# Reshaping a nanobody against a MaoC-like protein

The starting design is a 118-residue nanobody modelled against a largely helical surface of its target, a MaoC-like domain-containing protein from Pseudomonadota.

Target sequence: MSYAAGEALPPFVIESVSPDAMKQWAVFLADPNPIHLNVEVVKAKGLGDRVINQGPINVAYMMNMLMAAFPDGRIERMESRFLDNVYGGEKAVVSGTVTAVDGDRIDCAVQLDVDGRGTVNSATATIELTR

Starting binder: EVQLQESGGGLVQAGGSLRLSCAASGSISNAVLLGWYRQAPGKQREVVAVILLQSGIRYVDSVKGRFTISRDNAKNTVYLQMNSLKPEDTAVYYCNVIRFGTSFESEWGKGTLVTVSS

Backbone model:
């Protein structure tokens, strides 16, 4: 699959952000922060009434879109910015565009949007194609 | 599904060094998480060191400054360099590779035993 500069990448849809996935990731990340696991803690902190996704999971959604678009590519660099929380049960969509093409090097802009709340995470990435 | 094989363990005196290797059967280039874990006798498996999203590295406090996690994408291998070993580092060491879209369903391998004598 090849893309030109300015071209939109196929989106990746998360139909519902999974609180069960957050439990699994807490183990692998060694991240005991209860805002990811315990709704009552989220409420007590004034952060809403649903658990909050771990930042690395938000980035993983964006990586999945990139890997679907470039199945033979490698992510050589990715820088991300957290703009707002992502809550369990929300529908989220990753979208992106190619910003530059230089031989086997592809630069992309990527964003994670939540239905009804706009962009919650953004990233830039460089993909190296393998021939 | 990626299969993992740990190696490099053994018996070493306190203060010594070992380098563990984790050979993966598939590409680790796009792994969301690469990690080393350990399980001491009678204890739960704990995180030792992880590489997150190609650039973030975290260590459990007890190994900071002594252990170094690294990767070689060309060889699909994750390493753990363990220096200044202590008897409390004695454990079976396991690695893990997580790629997005996968529930982690690989069985843990046998691991590699590290025994540190006093």
């Amino acid at each position: 699959m090849s893309y030109a500069a300015g071209e939109a990448l196929p989106p990746f849809v998360i139909e519902s952000v999974s609180p069960d996935a957050m439990k699994q990731w807490a183990v692998f990340l060694a991240d005991p922060n209860p805002i990811h696991l315990n709704v009552e803690v989220v409420k007590a902190k004034g952060l809403g009434d649903r658990v909050i996704n771990q930042g690395p999971i938000n980035v993983a959604y964006m990586m999945n879109m990139l890997m679907a678009a470039f199945p033979d590519g490698r992510i050589e660099r990715m820088e991300s910015r957290f703009l707002d929380n992502v809550y369990g049960g929300e529908k989220a969509v990753v979208s992106g565009t190619v910003t530059a093409v230089d031989g086997d090097r592809i630069d992309c802009a990527v964003q994670l949007d939540v239905d009804g709340r706009g962009t919650v995470n953004s990233a830039t990435a460089t993909i190296e194609l393998t021939r | 599904e990626v299969q993992l094989q740990e190696s490099g363990g053994g018996l070493v005196q306190a203060g010594g060094s070992l380098r563990l290797s984790c050979a993966a059967s598939g590409s680790i280039s796009n792994a969301v998480l690469l990690g080393w874990y350990r399980q001491a006798p009678g204890k739960q498996r704990e995180v030792v060191a992880v590489i997150l999203l190609q650039s973030g590295i975290r260590y459990v406090d007890s190994v900071k400054g002594r252990f170094t996690i690294s990767r070689d994408n060309a060889k699909n291998t994750v390493y753990l360099q363990m220096n200044s070993l202590k008897p409390e580092d004695t454990a079976v060491y396991y690695c893990n590779v997580i790629r997005f879209g996968t529930s982690f369903e690989s069985e843990w391998g046998k691991g590699t035993l590290v025994t540190v004598s006093s």

Every structure and binding effect described here is computed, not measured. Numbering runs sequentially along each chain, without an antibody scheme.

The binder surrounds target Phe28 with Leu33, Tyr37, Asn96, Ile98, Phe104 and Trp108. Its Val32 and Leu53 rest on the target helix carrying Met63, while its Asn30 hydrogen-bonds to the backbone of target Gly73 and Ile75. Each variant is built from, and compared with, the best design so far, called the reference.

## 1. Gln54 to Tyr

Gln54 to Tyr, in CDR2, weakens predicted affinity. The glutamine only grazes target Ile75 and Glu76. The variant cannot be placed reliably on the target, so contacts offer no explanation.

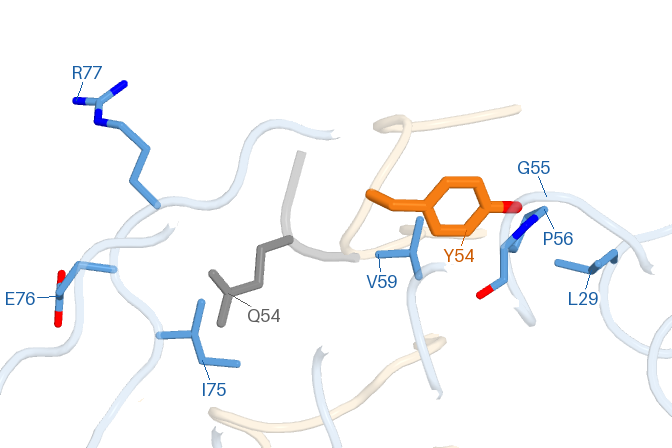
Gln54 to Tyr overlaid on the earlier pose, with the old side chain gray, the new orange, and target residues including Ile75 and Glu76 blue. These views use one predicted model apiece and draw its polar contacts as dashes; a bond that most other predictions lack is treated as absent in the text.

## 2. Phe104 to Pro

The computed verdict on Phe104 to Pro, in CDR3, is greatly improved binding. Phenylalanine contacts only target Phe28, whereas proline also meets Ala21, Gln24 and Trp25. The binder's Arg99 gains a backbone hydrogen bond to target Asn64, and its Thr102 reaches target Ile14. Proline's compact, rigid ring may help the whole loop settle. This variant becomes the reference.

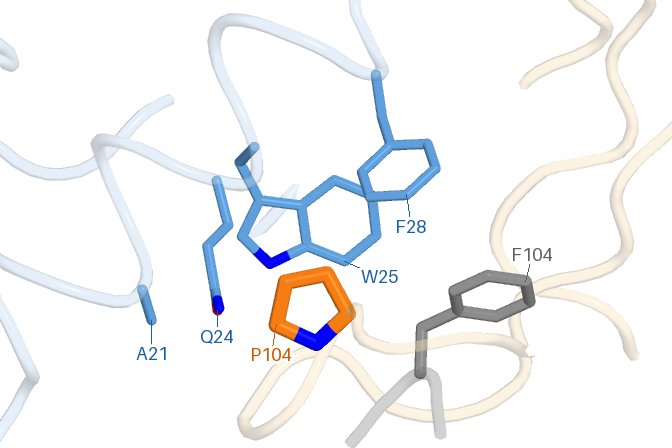
Phe104 to Pro, overlaid in the new pose, with target Ala21, Gln24, Trp25 and Phe28.

## 3. Val32 to Ile and Phe100 to Tyr

The variant with Val32 to Ile in CDR1 and Phe100 to Tyr in CDR3 is predicted to bind far less strongly than the reference. Isoleucine adds target Met63 to valine's contacts with Trp25 and Ala60, while position 100 stays peripheral. New hydrogen bonds appear elsewhere, but the binder's Arg99 and Thr102 contacts vanish. Neither substitution is tested alone.

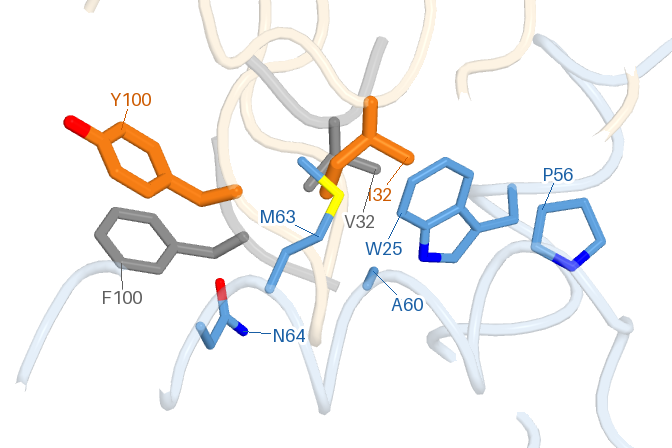
Val32 to Ile and Phe100 to Tyr near target Trp25, Ala60, Met63 and Asn64.

## 4. Gln54 to Leu and Phe100 to Tyr

Carrying Gln54 to Leu and Phe100 to Tyr, the design is expected to bind more strongly. Position 54 trades a hydrogen bond and packing at target Met78 for nonpolar contact with Met63 and Ile75, which suits leucine. Binder Tyr100 only brushes the surface. Their effects cannot be separated, and both enter the reference. Tyrosine's acceptability here suggests that Ile32 is the difficulty in variant 3.

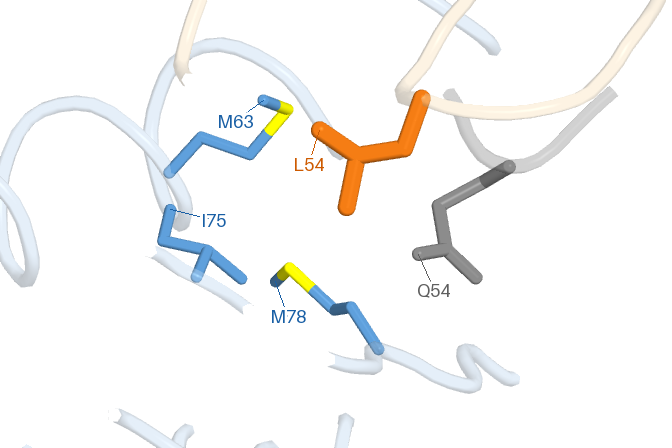
Gln54 to Leu, overlaid in the new pose, with target Met63, Ile75 and Met78.

## 5. Gly56 to Leu

Gly56 to Leu, in CDR2, improves modelled affinity and is carried forward. Neither residue touches the target consistently, although binder Ser106 now meets target Phe28. The benefit may be indirect, perhaps through a less flexible loop.

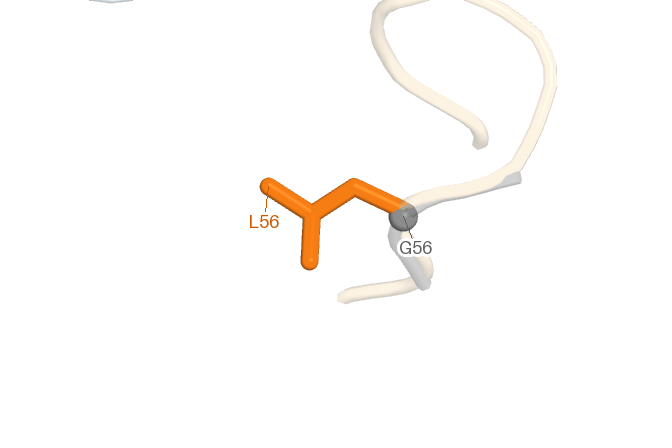
Gly56 to Leu, with no target residue close enough to draw.

## 6. Gly101 to Ser

For Gly101 to Ser, in CDR3, the predicted verdict is reduced binding. Serine keeps glycine's backbone hydrogen bonds to target Trp25 and Asn64, adds another bond to Asn64, and touches Ala60 and Tyr61. These contacts do not explain the loss.

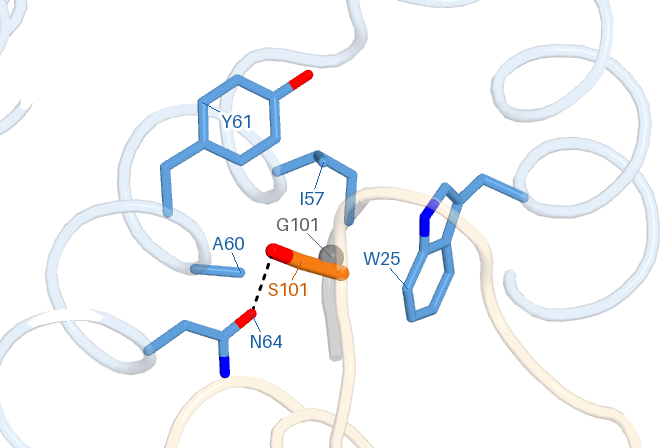
Gly101 to Ser among target Trp25, Ala60, Tyr61 and Asn64.

## 7. Tyr100 to Ile and Gly101 to Leu

With Tyr100 to Ile and Gly101 to Leu, computed binding is far weaker than the reference's. Isoleucine remains marginal. Leucine lies against target Trp25 and Ala60, but the backbone hydrogen bonds from binder positions 99 and 101 disappear, suggesting that the pair displaces the loop.

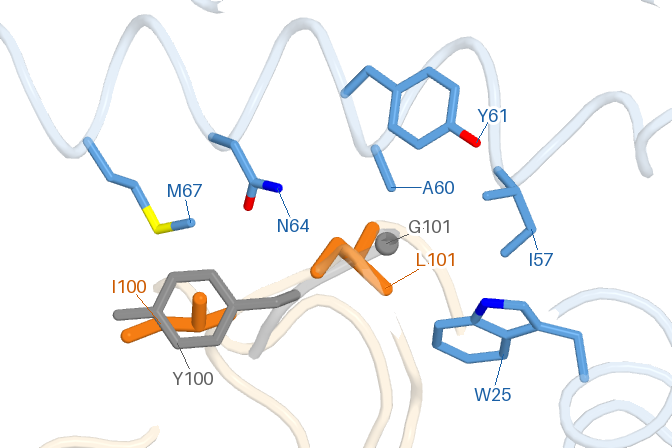
Tyr100 to Ile and Gly101 to Leu near target Trp25, Ala60 and Asn64.

## 8. Leu53 to Ser and Pro104 to Phe

Carrying Leu53 to Ser in CDR2 and Pro104 to Phe, the design is predicted to be a much weaker binder. Leucine spans target Pro56, Val59, Ala60 and Met63; small, polar serine retains only Val59. Phenylalanine keeps proline's current partners, yet the binder's Arg99 and Thr102 contacts go, reversing gains from variant 2. Both substitutions may contribute.

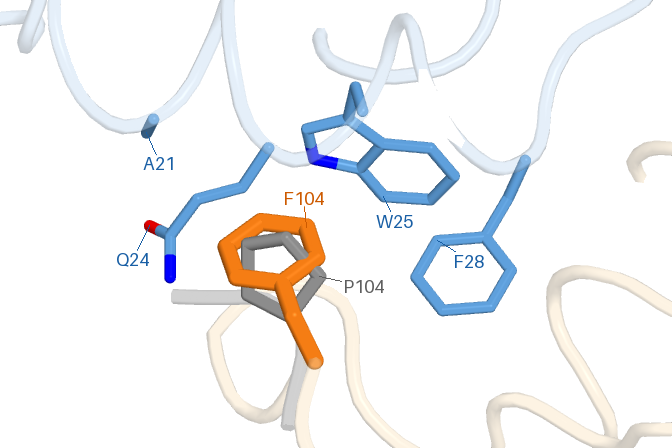
Pro104 to Phe beside target Ala21, Gln24, Trp25 and Phe28.

## 9. Val50 to Trp

Val50 to Trp, in CDR2, raises predicted affinity. Valine scarcely reaches target Phe28, whereas tryptophan lies against Leu29 and hydrogen-bonds to its backbone. Binder Arg58 also gains bonds to the backbone of target Leu29 and Ala30. The indole plausibly fills spare room while supplying a hydrogen-bond donor. This variant becomes the reference.

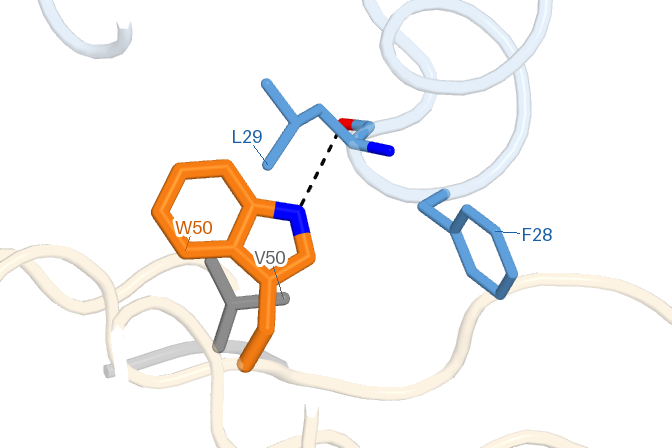
Val50 to Trp beside target Phe28 and Leu29.

## 10. Leu52 to Tyr

The modelled verdict on Leu52 to Tyr, in CDR2, is sharply reduced binding. Both residues contact target Leu29 and Pro56, but the binder's Trp50 loses its hydrogen bond and its Leu53 leaves target Ala60 and Met63. The ring may crowd its neighbours.

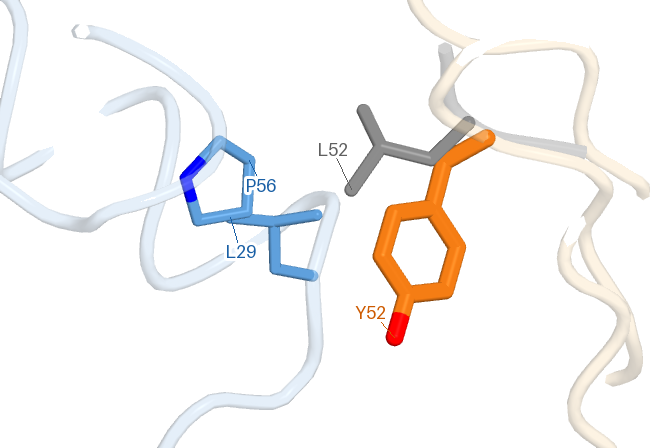
Leu52 to Tyr beside target Leu29 and Pro56.

## 11. Leu52 to Arg

The Leu52 to Arg variant is predicted to bind far less strongly than the reference. Arginine only skims leucine's partners, and binder Trp50 loses its hold on target Leu29. A long, charged side chain seems ill suited to this nonpolar spot.

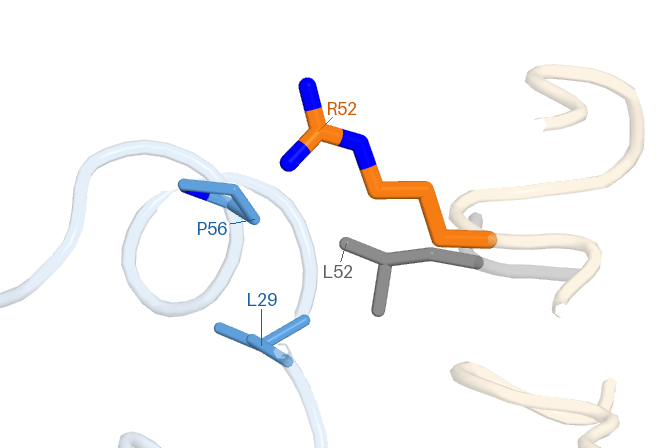
Leu52 to Arg beside target Leu29 and Pro56.

## 12. Gly101 to Pro

Carrying Gly101 to Pro, the design is expected to bind about as well as the reference. The backbone bond to target Trp25 survives, while that to Asn64 gives way to packing against Ala60, Tyr61 and Asn64. These changes may cancel. The reference keeps glycine.

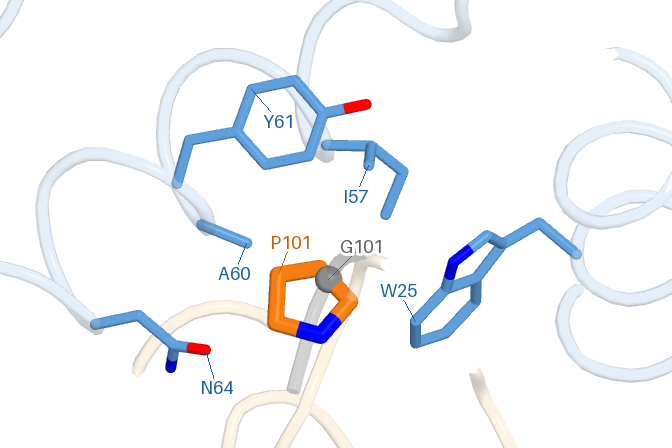
Gly101 to Pro among target Trp25, Ala60, Tyr61 and Asn64.

## 13. Ser29 to Gln

Ser29 to Gln, in CDR1, leaves predicted affinity essentially unchanged and is not retained. Both residues touch target Arg74, and glutamine adds a hydrogen bond to the Gly73 backbone. That bond may merely replace one with water.

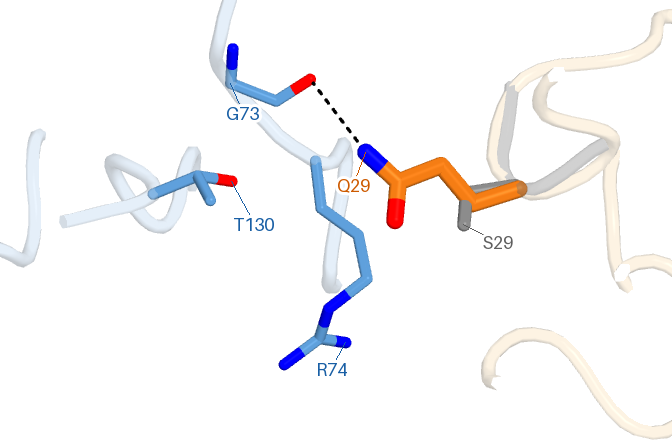
Ser29 to Gln near target Gly73, Arg74 and Thr130.

## 14. Ala31 to Leu and Tyr100 to Val

For Ala31 to Leu in CDR1 with Tyr100 to Val, the computed verdict is greatly reduced binding. Position 31 still hardly touches target Met63. Valine replaces tyrosine's packing against target Asn64 with a backbone hydrogen bond and meets Ala60, but binder Asn30, Leu33 and Arg99 each lose a contact. Neither substitution can be singled out.

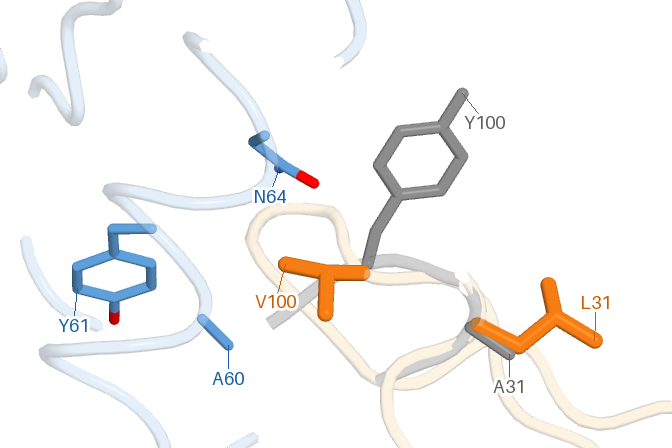
Ala31 to Leu and Tyr100 to Val, with target Ala60, Tyr61 and Asn64.

## 15. Gly101 to Arg

The Gly101 to Arg variant is modelled as binding far less strongly than the reference. Arginine reaches target Phe12, but glycine's backbone bonds are lost, as are those from binder Asn30 to target Gly73 and Ile75. Accommodating the long side chain seems to shift the binder.

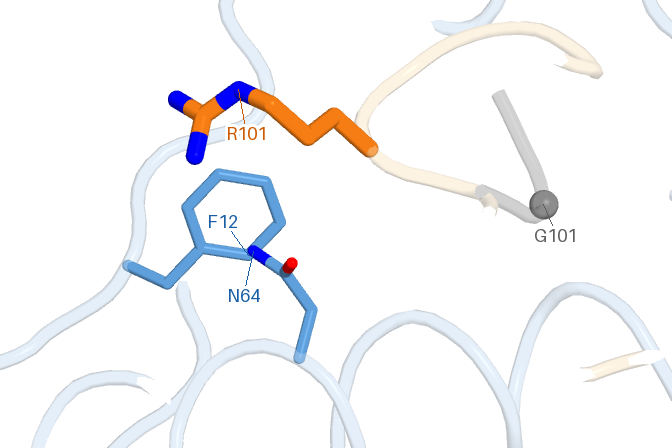
Gly101 to Arg, overlaid in the new pose, with target Phe12 and Asn64.

## 16. Leu33 to Thr

Carrying Leu33 to Thr in CDR1, the design is predicted to be a weaker binder. Leucine bridges target Trp25 and Leu29, whereas threonine reaches only Trp25, and binder Arg58 loses its hydrogen bonds. Threonine is probably too short to cover this hydrophobic patch.

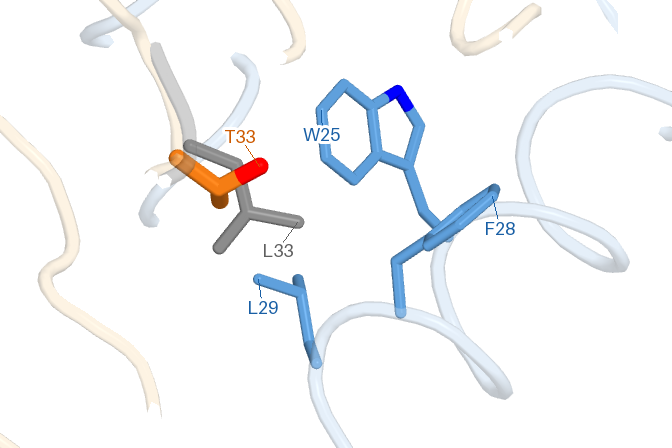
Leu33 to Thr near target Trp25, Phe28 and Leu29.

## 17. Leu53 to Phe

Leu53 to Phe greatly weakens computed affinity. The ring keeps target Pro56 and Val59 but gives up Ala60 and Met63. Both side chains are hydrophobic, so leucine's branched shape probably fits this helix better.

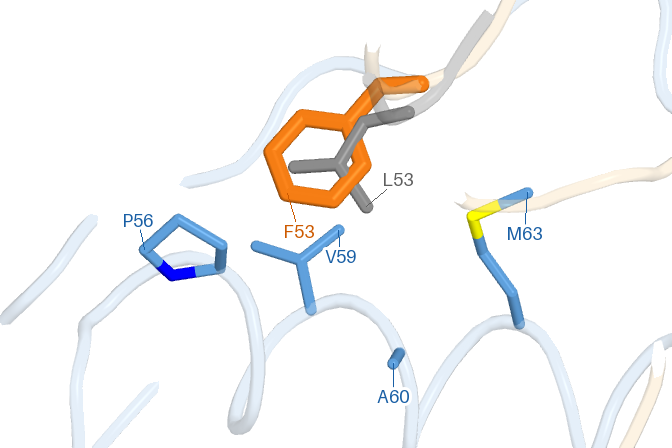
Leu53 to Phe beside target Pro56, Val59, Ala60 and Met63.

## The resulting design and what the target wants

The best design is variant 9, predicted to bind far more strongly than the start, with a confidently modelled interface. It carries Val50 to Trp, Gln54 to Leu, Gly56 to Leu, Phe100 to Tyr and Phe104 to Pro.

Final binder: EVQLQESGGGLVQAGGSLRLSCAASGSISNAVLLGWYRQAPGKQREVVAWILLLSLIRYVDSVKGRFTISRDNAKNTVYLQMNSLKPEDTAVYYCNVIRYGTSPESEWGKGTLVTVSS

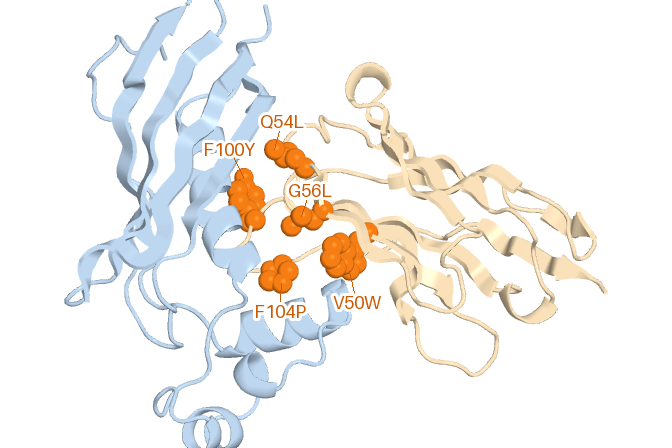
The final complex, with the target pale blue, the binder pale orange and the substituted side chains as orange spheres.

The predictions favor closely fitted hydrophobic cover over target Trp25, Phe28, Leu29 and the helix face from Pro56 to Met63. On the binder, this means proline at 104, tryptophan at 50 and leucines at 33, 52 and 53. Leu54 and Tyr100 help as a pair, and Leu56 apparently helps indirectly.

Around this core, the favored models keep hydrogen bonds from binder Asn30, Tyr37, Trp50 and Arg58 to the target backbone, and from the CDR3 backbone to target Trp25 and Asn64. Binder position 101 does best with glycine or proline.

The predictions discourage aromatic rings at binder positions 52 and 53, arginine at 52 or 101, threonine at 33, serine at 101, tyrosine at 54 and probably extra bulk at 32. They give little reward to a new contact that unsettles several existing ones.